# Minibinder variants against a lipocalin-like domain-containing protein

The target is a lipocalin-like domain-containing protein.

Target sequence: MRADNIIQALAGTYMLLNTSTTLNGVPVPDEAYGSNPSGQLIYTASGFMSATITSTDPEDRPENLTFPPAEGQSDADWANVAKHALCYAGPFSINPAVPLTETSGGVFHGPLTVAHVPSWVGRQQERNFTTYENGTLLLISSRRDGGNEGRLWWKRID

Starting binder sequence: PEEDEDEKKMMKKIIKKFLKRQKRQFKGNPEAFKDFLKKFFGFGFDPKKFGDFKSEDFLDFNN

A model of the two together, with the target as the first chain:
């Protein structure tokens, strides 16, 4: 497998179908996105990526906020919006430490040029991927500290 | 082969929940939801593999 070929195969726009989180194989709630996430993932053929995911649960999405923020808006509401959203972008590449096949491997997201968590800028996020249905479905997974695993199902739309 | 059928059944449930969520998100703008469905069903979607969903089944906002 050549990394260039896999980058070309992954290139596309994806809509987030579902997320799940397990702790040592046991399902646990997803505290960031809740039960009803919405998101978009873009990989480009030139090796760049962008991801945006939010909760759509109403308690995480106060409706009376503006951008830019206006005086009188609650700091707690803005903190809640920020705690239930993900936004980052930068280059992506194939992780050579993960065996690469036509349908599976590892990717690095980063070094990030922009990120919702400030300390992530200039760093990378490690993910595994598996494709199904000739690349129409994409499973992105990550391991977290303490045995947590996140699994995000994406459907390609172009 | 039973694992394959179980995986298809799970994915059908996931996609159905996703489409219902998207419909609710577009409730005030049915034309935007129609355009979204066109993109969603128009690329790489095989209903025999993902379920027998029809885009018109999701265009009725009276349900």
């Amino acid at each position: 497998m050549r990394a260039d070929n896999i980058i070309q195969a992954l290139a596309g726009t994806y809509m987030l179908l579902n997320t799940s989180t397990t702790l040592n194989g046991v399902p646990v709630p997803d505290e960031a996105y809740g039960s009803n996430p919405s998101g978009q993932l873009i990989y480009t053929a030139s090796g760049f990526m962008s991801a945006t995911i939010t909760s759509t649960d109403p308690e995480d999405r106060p409706e009376n906020l503006t951008f830019p923020p206006a005086e009188g808006q609650s700091d707690a509401d803005w903190a809640n919006v920020a705690k239930h959203a993900l936004c980052y972008a930068g280059p992506f590449s194939i992780n050579p430490a993960v065996p690469l096949t036509e349908t599976s491997g590892g990717v690095f997201h980063g070094p990030l040029t922009v990120a919702h968590v400030p300390s992530w800028v200039g760093r990378q996020q490690e993910r595994n991927f598996t494709t199904y249905e000739n690349g129409t479905l994409l499973l992105i997974s990550s391991r977290r500290d303490g045995g947590n695993e996140g699994r995000l199902w994406w459907k390609r739309i172009d | 082969p039973e694992e394959d059928e179980d995986e298809k059944k799970m994915m059908k449930k996931i996609i159905k929940k996703f489409l219902k969520r998207q419909k609710r998100q577009f409730k005030g703008n049915p034309e935007a939801f129609k355009d979204f469905l066109k993109k969603f069903f128009g690329f790489g979607f095989d209903p025999k593999k993902f379920g027998d969903f029809k885009s018109e089944d999701f265009l009725d906002f009276n349900n």

Every structure and binding effect described here is predicted by computation rather than measured.

## Trial 1: F18A

The binder's Phe18, in helix 1, rests against the target's strand residues Met15, Leu16 and Leu17. Swapping it for alanine is predicted to be advantageous, and this variant becomes the incumbent, the design on which further swaps are made. Ala18 touches only Leu17, but binder Ile15 now reaches that residue too, and binder Arg21 hydrogen-bonds to the Leu16 backbone. Removing the ring probably lets the helix settle against the strand.

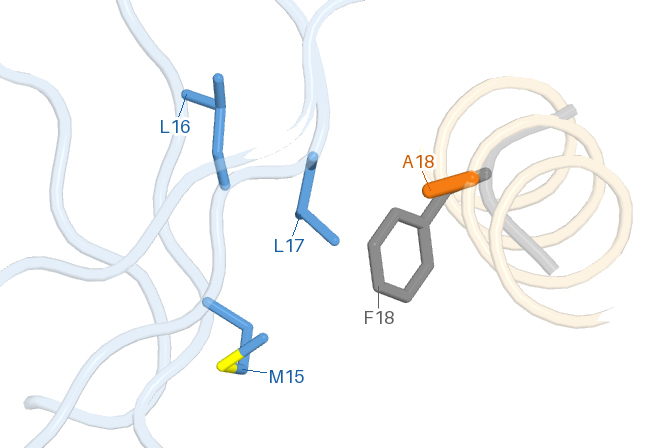
F18A, with the old side chain in gray, the new one in orange, and target Met15, Leu16 and Leu17 in blue. Each close-up shows one of several predicted models, with close polar atoms joined by dashes; the discussion ignores those that don't recur across predictions.

## Trial 2: Q22I

Gln22, in binder helix 1, only grazes target Ser38. Isoleucine is predicted to be tolerated without benefit, so the incumbent stays. Ile22 makes no lasting target contact, while binder Arg21 and Gln25 pick up Ser38, suggesting that position 22 contributes little.

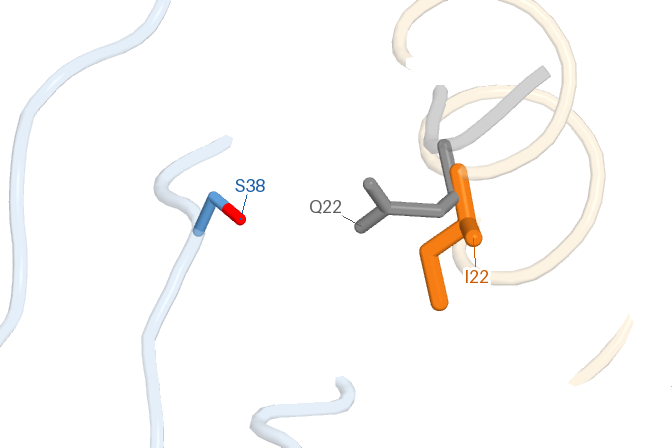
Q22I beside target Ser38.

## Trial 3: E3L

Glu3, in the binder's N-terminal loop, has no stable contact with the target. Leucine brings a large predicted gain and is carried forward. Leu3 packs against target Tyr132 and hydrogen-bonds through its backbone to target Glu133, while binder Pro1 gains contact with Thr103 and a backbone bond to Glu133. Replacing an acid near Glu133 with a nonpolar side chain plausibly lets the whole terminus dock.

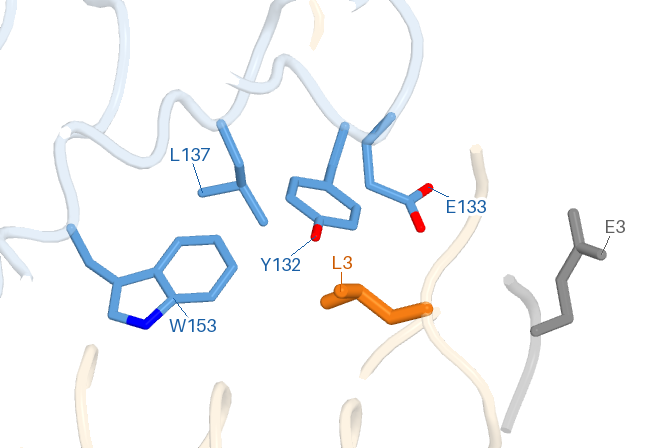
E3L with target Tyr132, Glu133, Leu137 and Trp153.

## Trial 4: F43D

The binder's loop residue Phe43 lies against target Arg156, Ile157 and Asp158, and its backbone hydrogen-bonds to Lys155. Aspartate here is expected to hurt and is not kept. Asp43 holds none of these contacts, possibly because its negative charge is repelled by target Asp158.

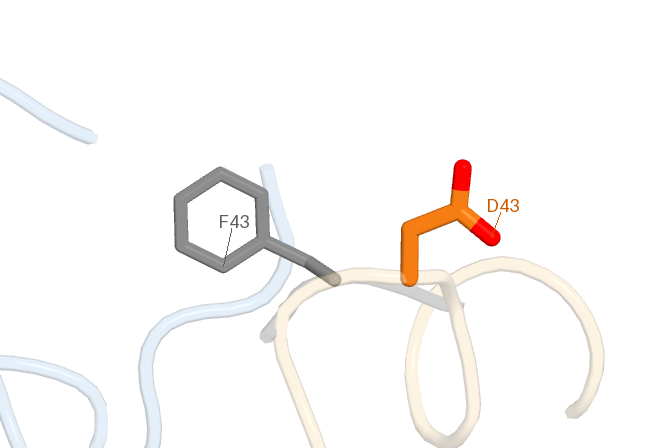
F43D, with the old binder superimposed on the new pose.

## Trial 5: F36Y

In binder helix 2, Phe36 contacts target Met15. The swap to tyrosine is predicted to be neutral, leaving the incumbent in place. Tyr36 retains Met15, and binder Lys39 gains contact with target Ile157. The ring appears to do the same job with or without a hydroxyl.

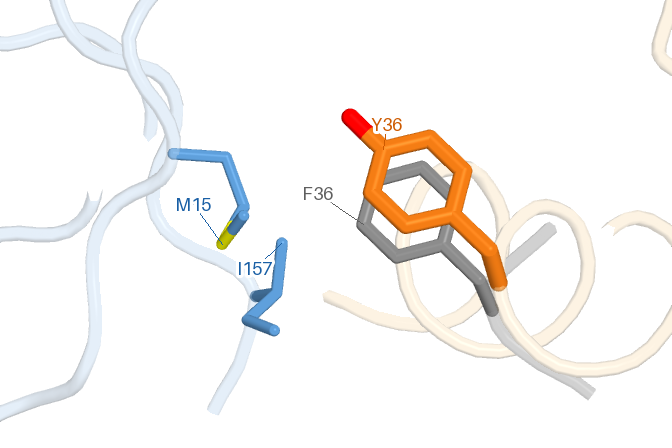
F36Y with target Met15 and Ile157.

## Trial 6: R21K, Q25R and K49M

Arg21, in binder helix 1, hydrogen-bonds to the target backbone at Leu17 and Pro37 and packs against Asn36, Pro37 and Thr56. Binder Gln25, a turn along, touches Thr56, and binder loop residue Lys49 forms a salt bridge with target Glu133. Together the swaps give a predicted loss and are dropped.

Lys21 bonds to Asn36, Ser38 and the Pro37 backbone, but not to Leu17. Arg25 still touches Thr56, and Met49 meets Glu133 without a charge pair. The missing Leu17 bond or salt bridge could be responsible, but neither is isolated.

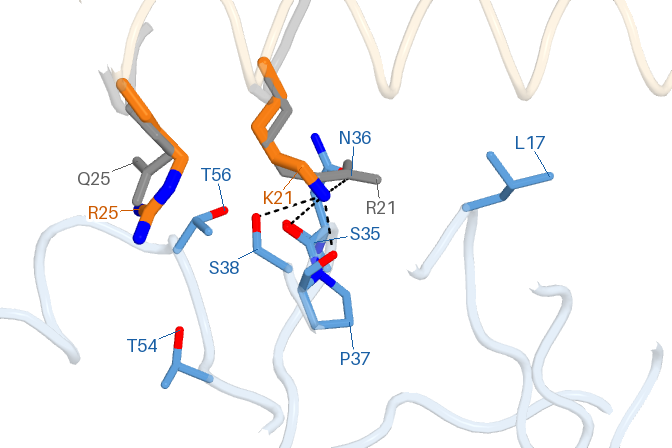
R21K and Q25R with target Leu17, Asn36, Pro37, Ser38 and Thr56.

## Trial 7: L3Y

Binder Leu3 sits against target Tyr132, with its backbone bonded to Glu133. Tyrosine is predicted to be damaging, so leucine stays. Tyr3 touches target Tyr132 and Leu137, but both it and binder Pro1 lack the backbone bonds to Glu133. The larger ring may fit this site less comfortably than leucine.

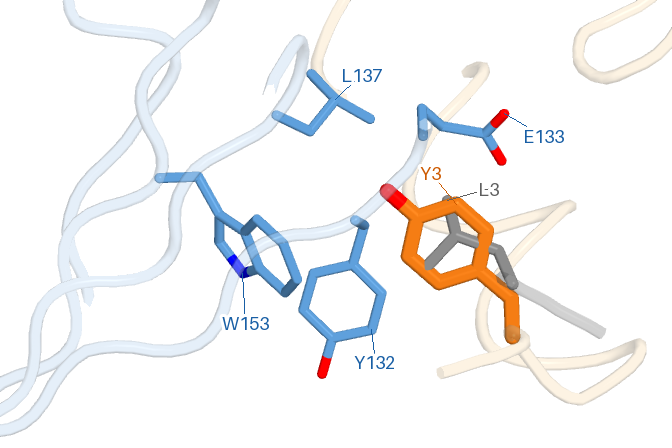
L3Y with target Tyr132, Glu133, Leu137 and Trp153.

## Trial 8: M11Q

Met11, in binder helix 1, lies on the target's strand residues Leu137 and Trp153. Glutamine produces a predicted loss and is not adopted. Gln11 touches the same pair, while binder Pro1 loses its backbone bond to target Glu133. A polar amide is probably a poorer partner for this hydrophobic patch, despite its similar length.

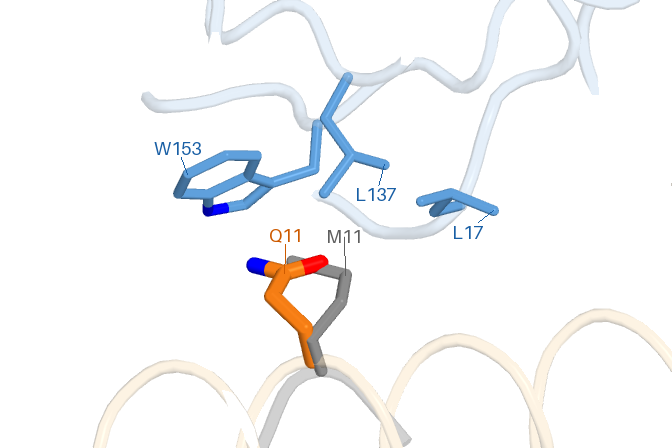
M11Q with target Leu17, Leu137 and Trp153.

## Trial 9: I14T, L19F and R21H

These swaps all fall in binder helix 1. Ile14 contacts target Leu17 and Asn18, Leu19 brushes target Met15, and Arg21 bonds to the backbone of target Leu17 and Pro37. The combination is predicted to be severely damaging, and the incumbent stands.

Thr14 keeps the same partners, Phe19 finds no steady one, and His21 bonds to target Asn36 and Thr56 instead. Backbone bonds from binder Pro1, Leu3 and Phe43 also disappear. Histidine may be too short to replace arginine, although any of the swaps could contribute.

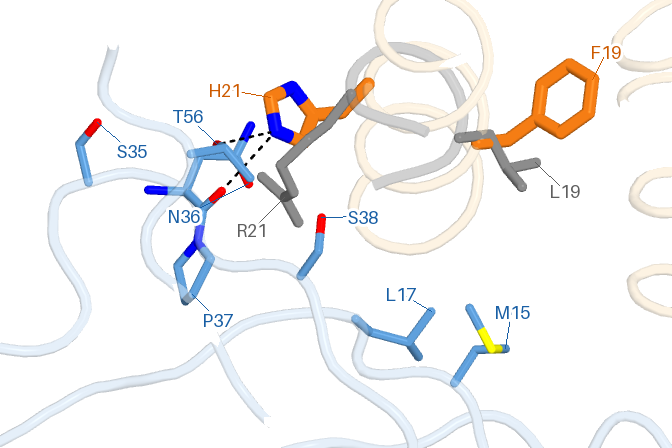
R21H and L19F with target Met15, Leu17, Asn36, Pro37 and Thr56.

## Trial 10: R21Q, K39I and F43M

Binder Arg21 bridges target Leu17 and Pro37, Lys39 in binder helix 2 skims target Ile157, and binder Phe43 covers target Arg156 through Asp158. Changing all three causes a large predicted loss, and none is kept.

Gln21 touches target Asn36 and bonds to Thr56 but lacks arginine's bonds to the backbone. Ile39 packs against Ile157, while Met43 keeps Ile157 and Asp158 but loses Arg156 and the bond to target Lys155. Removing arginine is again a plausible cause, though it cannot be separated from the other swaps.

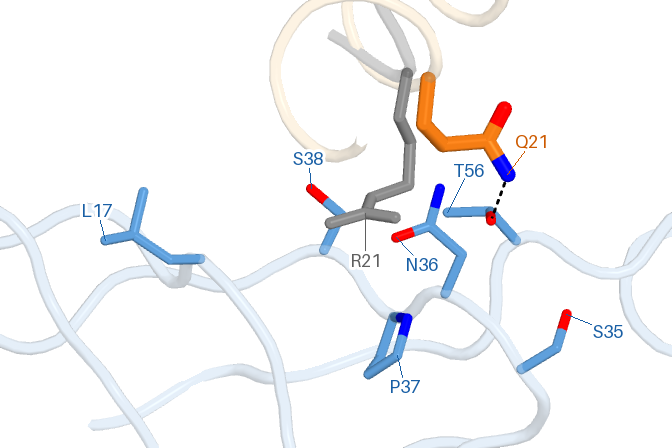
R21Q with target Leu17, Asn36, Pro37 and Thr56.

## Trial 11: L3G, L19D and F43H

The binder's Leu3 packs against target Tyr132, its Leu19 lightly touches target Met15, and its Phe43 lies along the target's C-terminal residues. These swaps are expected to hurt greatly and are discarded. The variant cannot be placed reliably on the target, so no contacts are available to explain the loss.

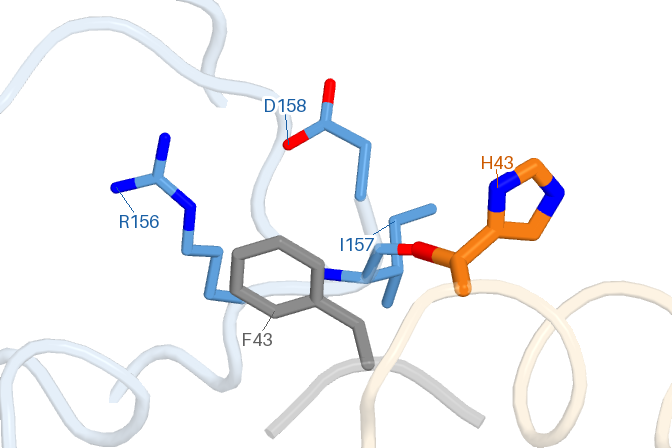
F43H with target Arg156, Ile157 and Asp158.

## Trial 12: I14Y

Binder Ile14 rests on target Leu17 and Asn18. Tyrosine is predicted to be tolerated but does not displace the incumbent. Tyr14 keeps Asn18 and trades Leu17 for target Trp153, which binder Met10 also reaches. The new packing may offset the loss of backbone hydrogen bonds at target Glu133 and Leu17.

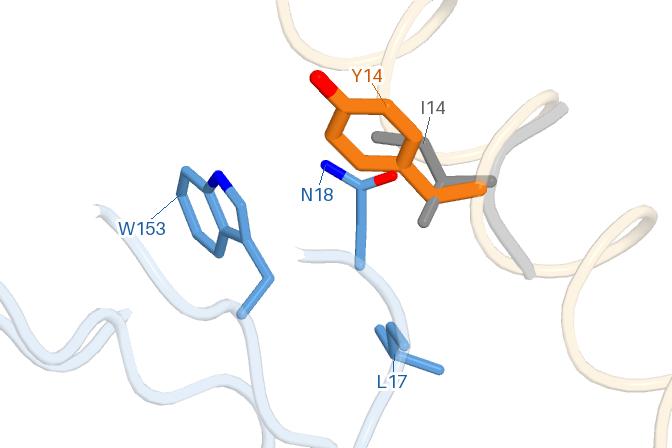
I14Y with target Leu17, Asn18 and Trp153.

## Trial 13: F43L

Binder Phe43 spans target Arg156, Ile157 and Asp158 and bonds to Lys155. With leucine, predicted binding is about the same, and the incumbent remains. Leu43 preserves the packing without the Lys155 bond, so an aromatic ring seems unnecessary here. Elsewhere, binder Arg21 gains bonds to target Leu16 and Asn36, while the binder's N-terminus loses those to Glu133.

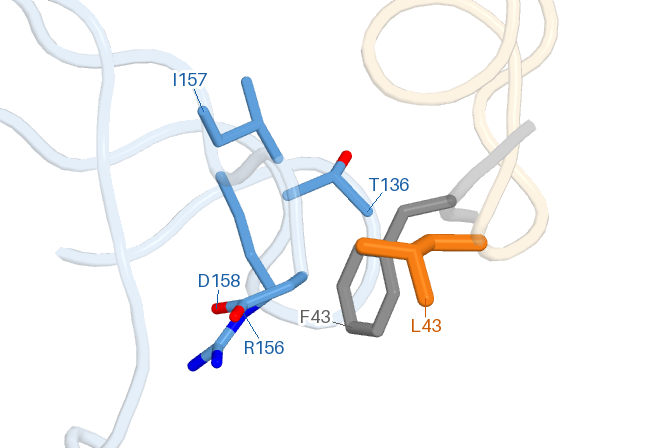
F43L with target Thr136, Arg156, Ile157 and Asp158.

## Trial 14: M11W

Binder Met11 occupies the patch formed by target Leu137 and Trp153. Tryptophan is expected to hurt, and methionine is retained. Trp11 keeps both partners and adds target Leu17, while binder Pro1 loses its bond to Glu133. The rigid ring probably fits poorly even though it reaches more of the target.

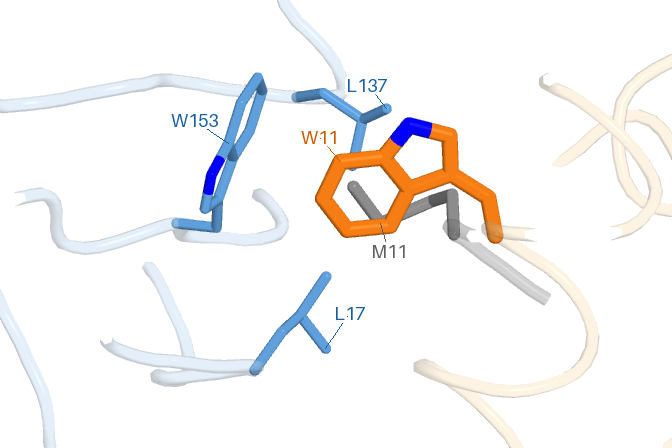
M11W with target Leu17, Leu137 and Trp153.

## Trial 15: A18I

The methyl group of binder Ala18 faces target Leu17. Enlarging it to isoleucine results in a large predicted loss, so alanine stays. Ile18 still touches Leu17, but binder Ile15 and Arg21 lose their hold on that residue, and binder Met11 leaves target Leu137. As with the original phenylalanine, bulk here likely props the helix away from the strand.

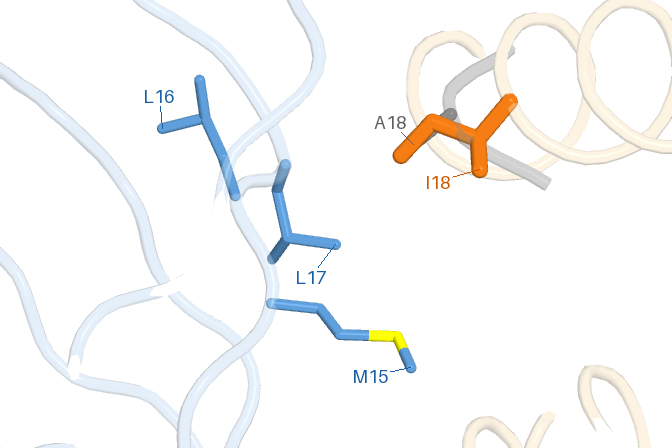
A18I with target Met15, Leu16 and Leu17.

## Trial 16: M11Y

Tyrosine replaces binder Met11, which contacts target Leu137 and Trp153. The swap is predicted to be strongly damaging and is set aside. Tyr11 keeps Leu137 but loses Trp153. Taken with glutamine and tryptophan, this suggests that the site prefers a side chain that is both nonpolar and flexible.

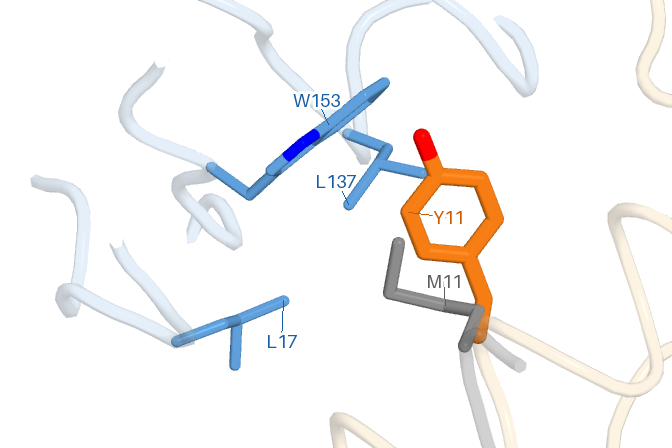
M11Y with target Leu17, Leu137 and Trp153.

## Trial 17: P1S

Pro1, at the binder's N-terminus, touches target Thr103 and Tyr132 and pairs backbone to backbone with Glu133. Serine is expected neither to help nor to hurt, and proline stays. Ser1 keeps the Tyr132 and Glu133 contacts and hydrogen-bonds to Thr103 and the backbone of target Thr131. Such bonds may gain little at a chain end, where water competes for them.

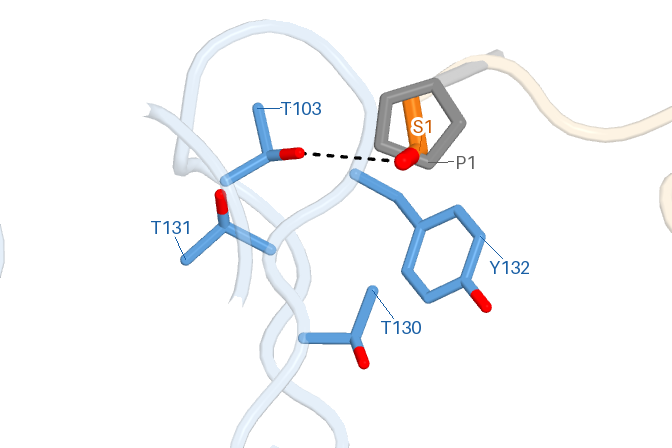
P1S with target Thr103, Thr130, Thr131 and Tyr132.

## Trial 18: P1M

Methionine takes the place of binder Pro1 beside target Thr103, Tyr132 and Glu133. It is predicted to be tolerated, with no change of incumbent. Met1 preserves those contacts, adding packing against target Thr130 and a backbone bond to Thr131. The similar results for proline, serine and methionine suggest that this side chain matters little.

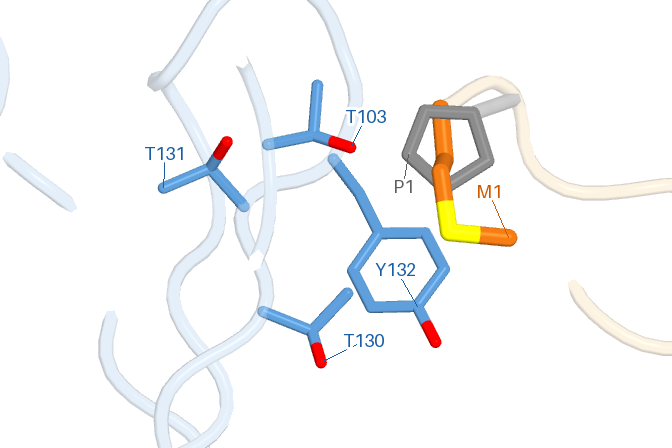
P1M with target Thr103, Thr130, Thr131 and Tyr132.

## Trial 19: Q25L, F43N and S55M

Binder Gln25 touches target Thr56, binder Phe43 engages target Lys155 through Asp158, and binder loop residue Ser55 has no persistent target contact. The combination is predicted to be advantageous and becomes the incumbent.

Leu25 packs against Thr56, Asn43 bonds to the Ile157 backbone and touches Asp158, and Met55 finds no steady partner. Binder Lys17 reaches target Asn36, and binder Arg21 adds bonds to Asn36 and the Leu16 backbone, while the N-terminal bonds to target Glu133 are lost. Leucine may suit the methyl group of Thr56, and asparagine offers hydrogen bonding without aspartate's charge, but the gain cannot be assigned to any one swap.

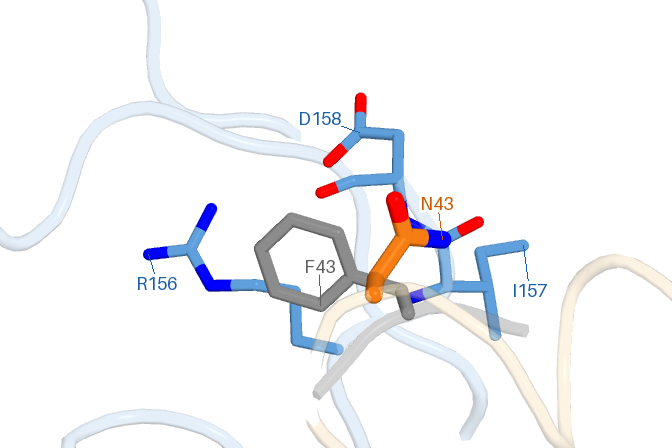
F43N with target Arg156, Ile157 and Asp158.

## The design with E3L, F18A, Q25L, F43N and S55M

The variant from trial 19 ranks highest in the series, with a large predicted gain over the start and a confidently modelled interface.

Final binder sequence: PELDEDEKKMMKKIIKKALKRQKRLFKGNPEAFKDFLKKFFGNGFDPKKFGDFKMEDFLDFNN

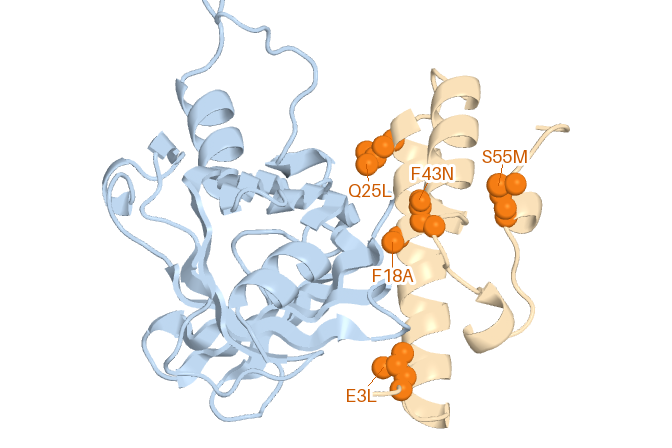
The final complex, with the target in pale blue, the binder in pale orange and side chains that differ from the start as orange spheres.

## What the predictions favor

The predictions favor a binder helix lying close against the target strand around Leu17. On that helix they prefer a small residue at position 18, flexible, nonpolar methionine at 11 for target Leu137 and Trp153, and arginine at 21 to bond with the target backbone at Leu16, Leu17 and Pro37. The case for arginine is less direct, since it is only ever replaced alongside other swaps.

Around this core, leucine is favored at binder position 3, against target Tyr132. Binder Phe36 and Phe40 cover target Met15, and binder Lys49 and Phe50 meet target Glu133, although the need for these contacts is not tested separately. Binder positions 1, 14, 22 and 36 accept the single swaps tried, and position 43 accepts leucine or, together with Leu25 and Met55, asparagine.

In the binder, the predictions argue against bulk at 18, an amide or aromatic ring at 11, glutamate or tyrosine at 3, and aspartate at 43, beside the target's Asp158.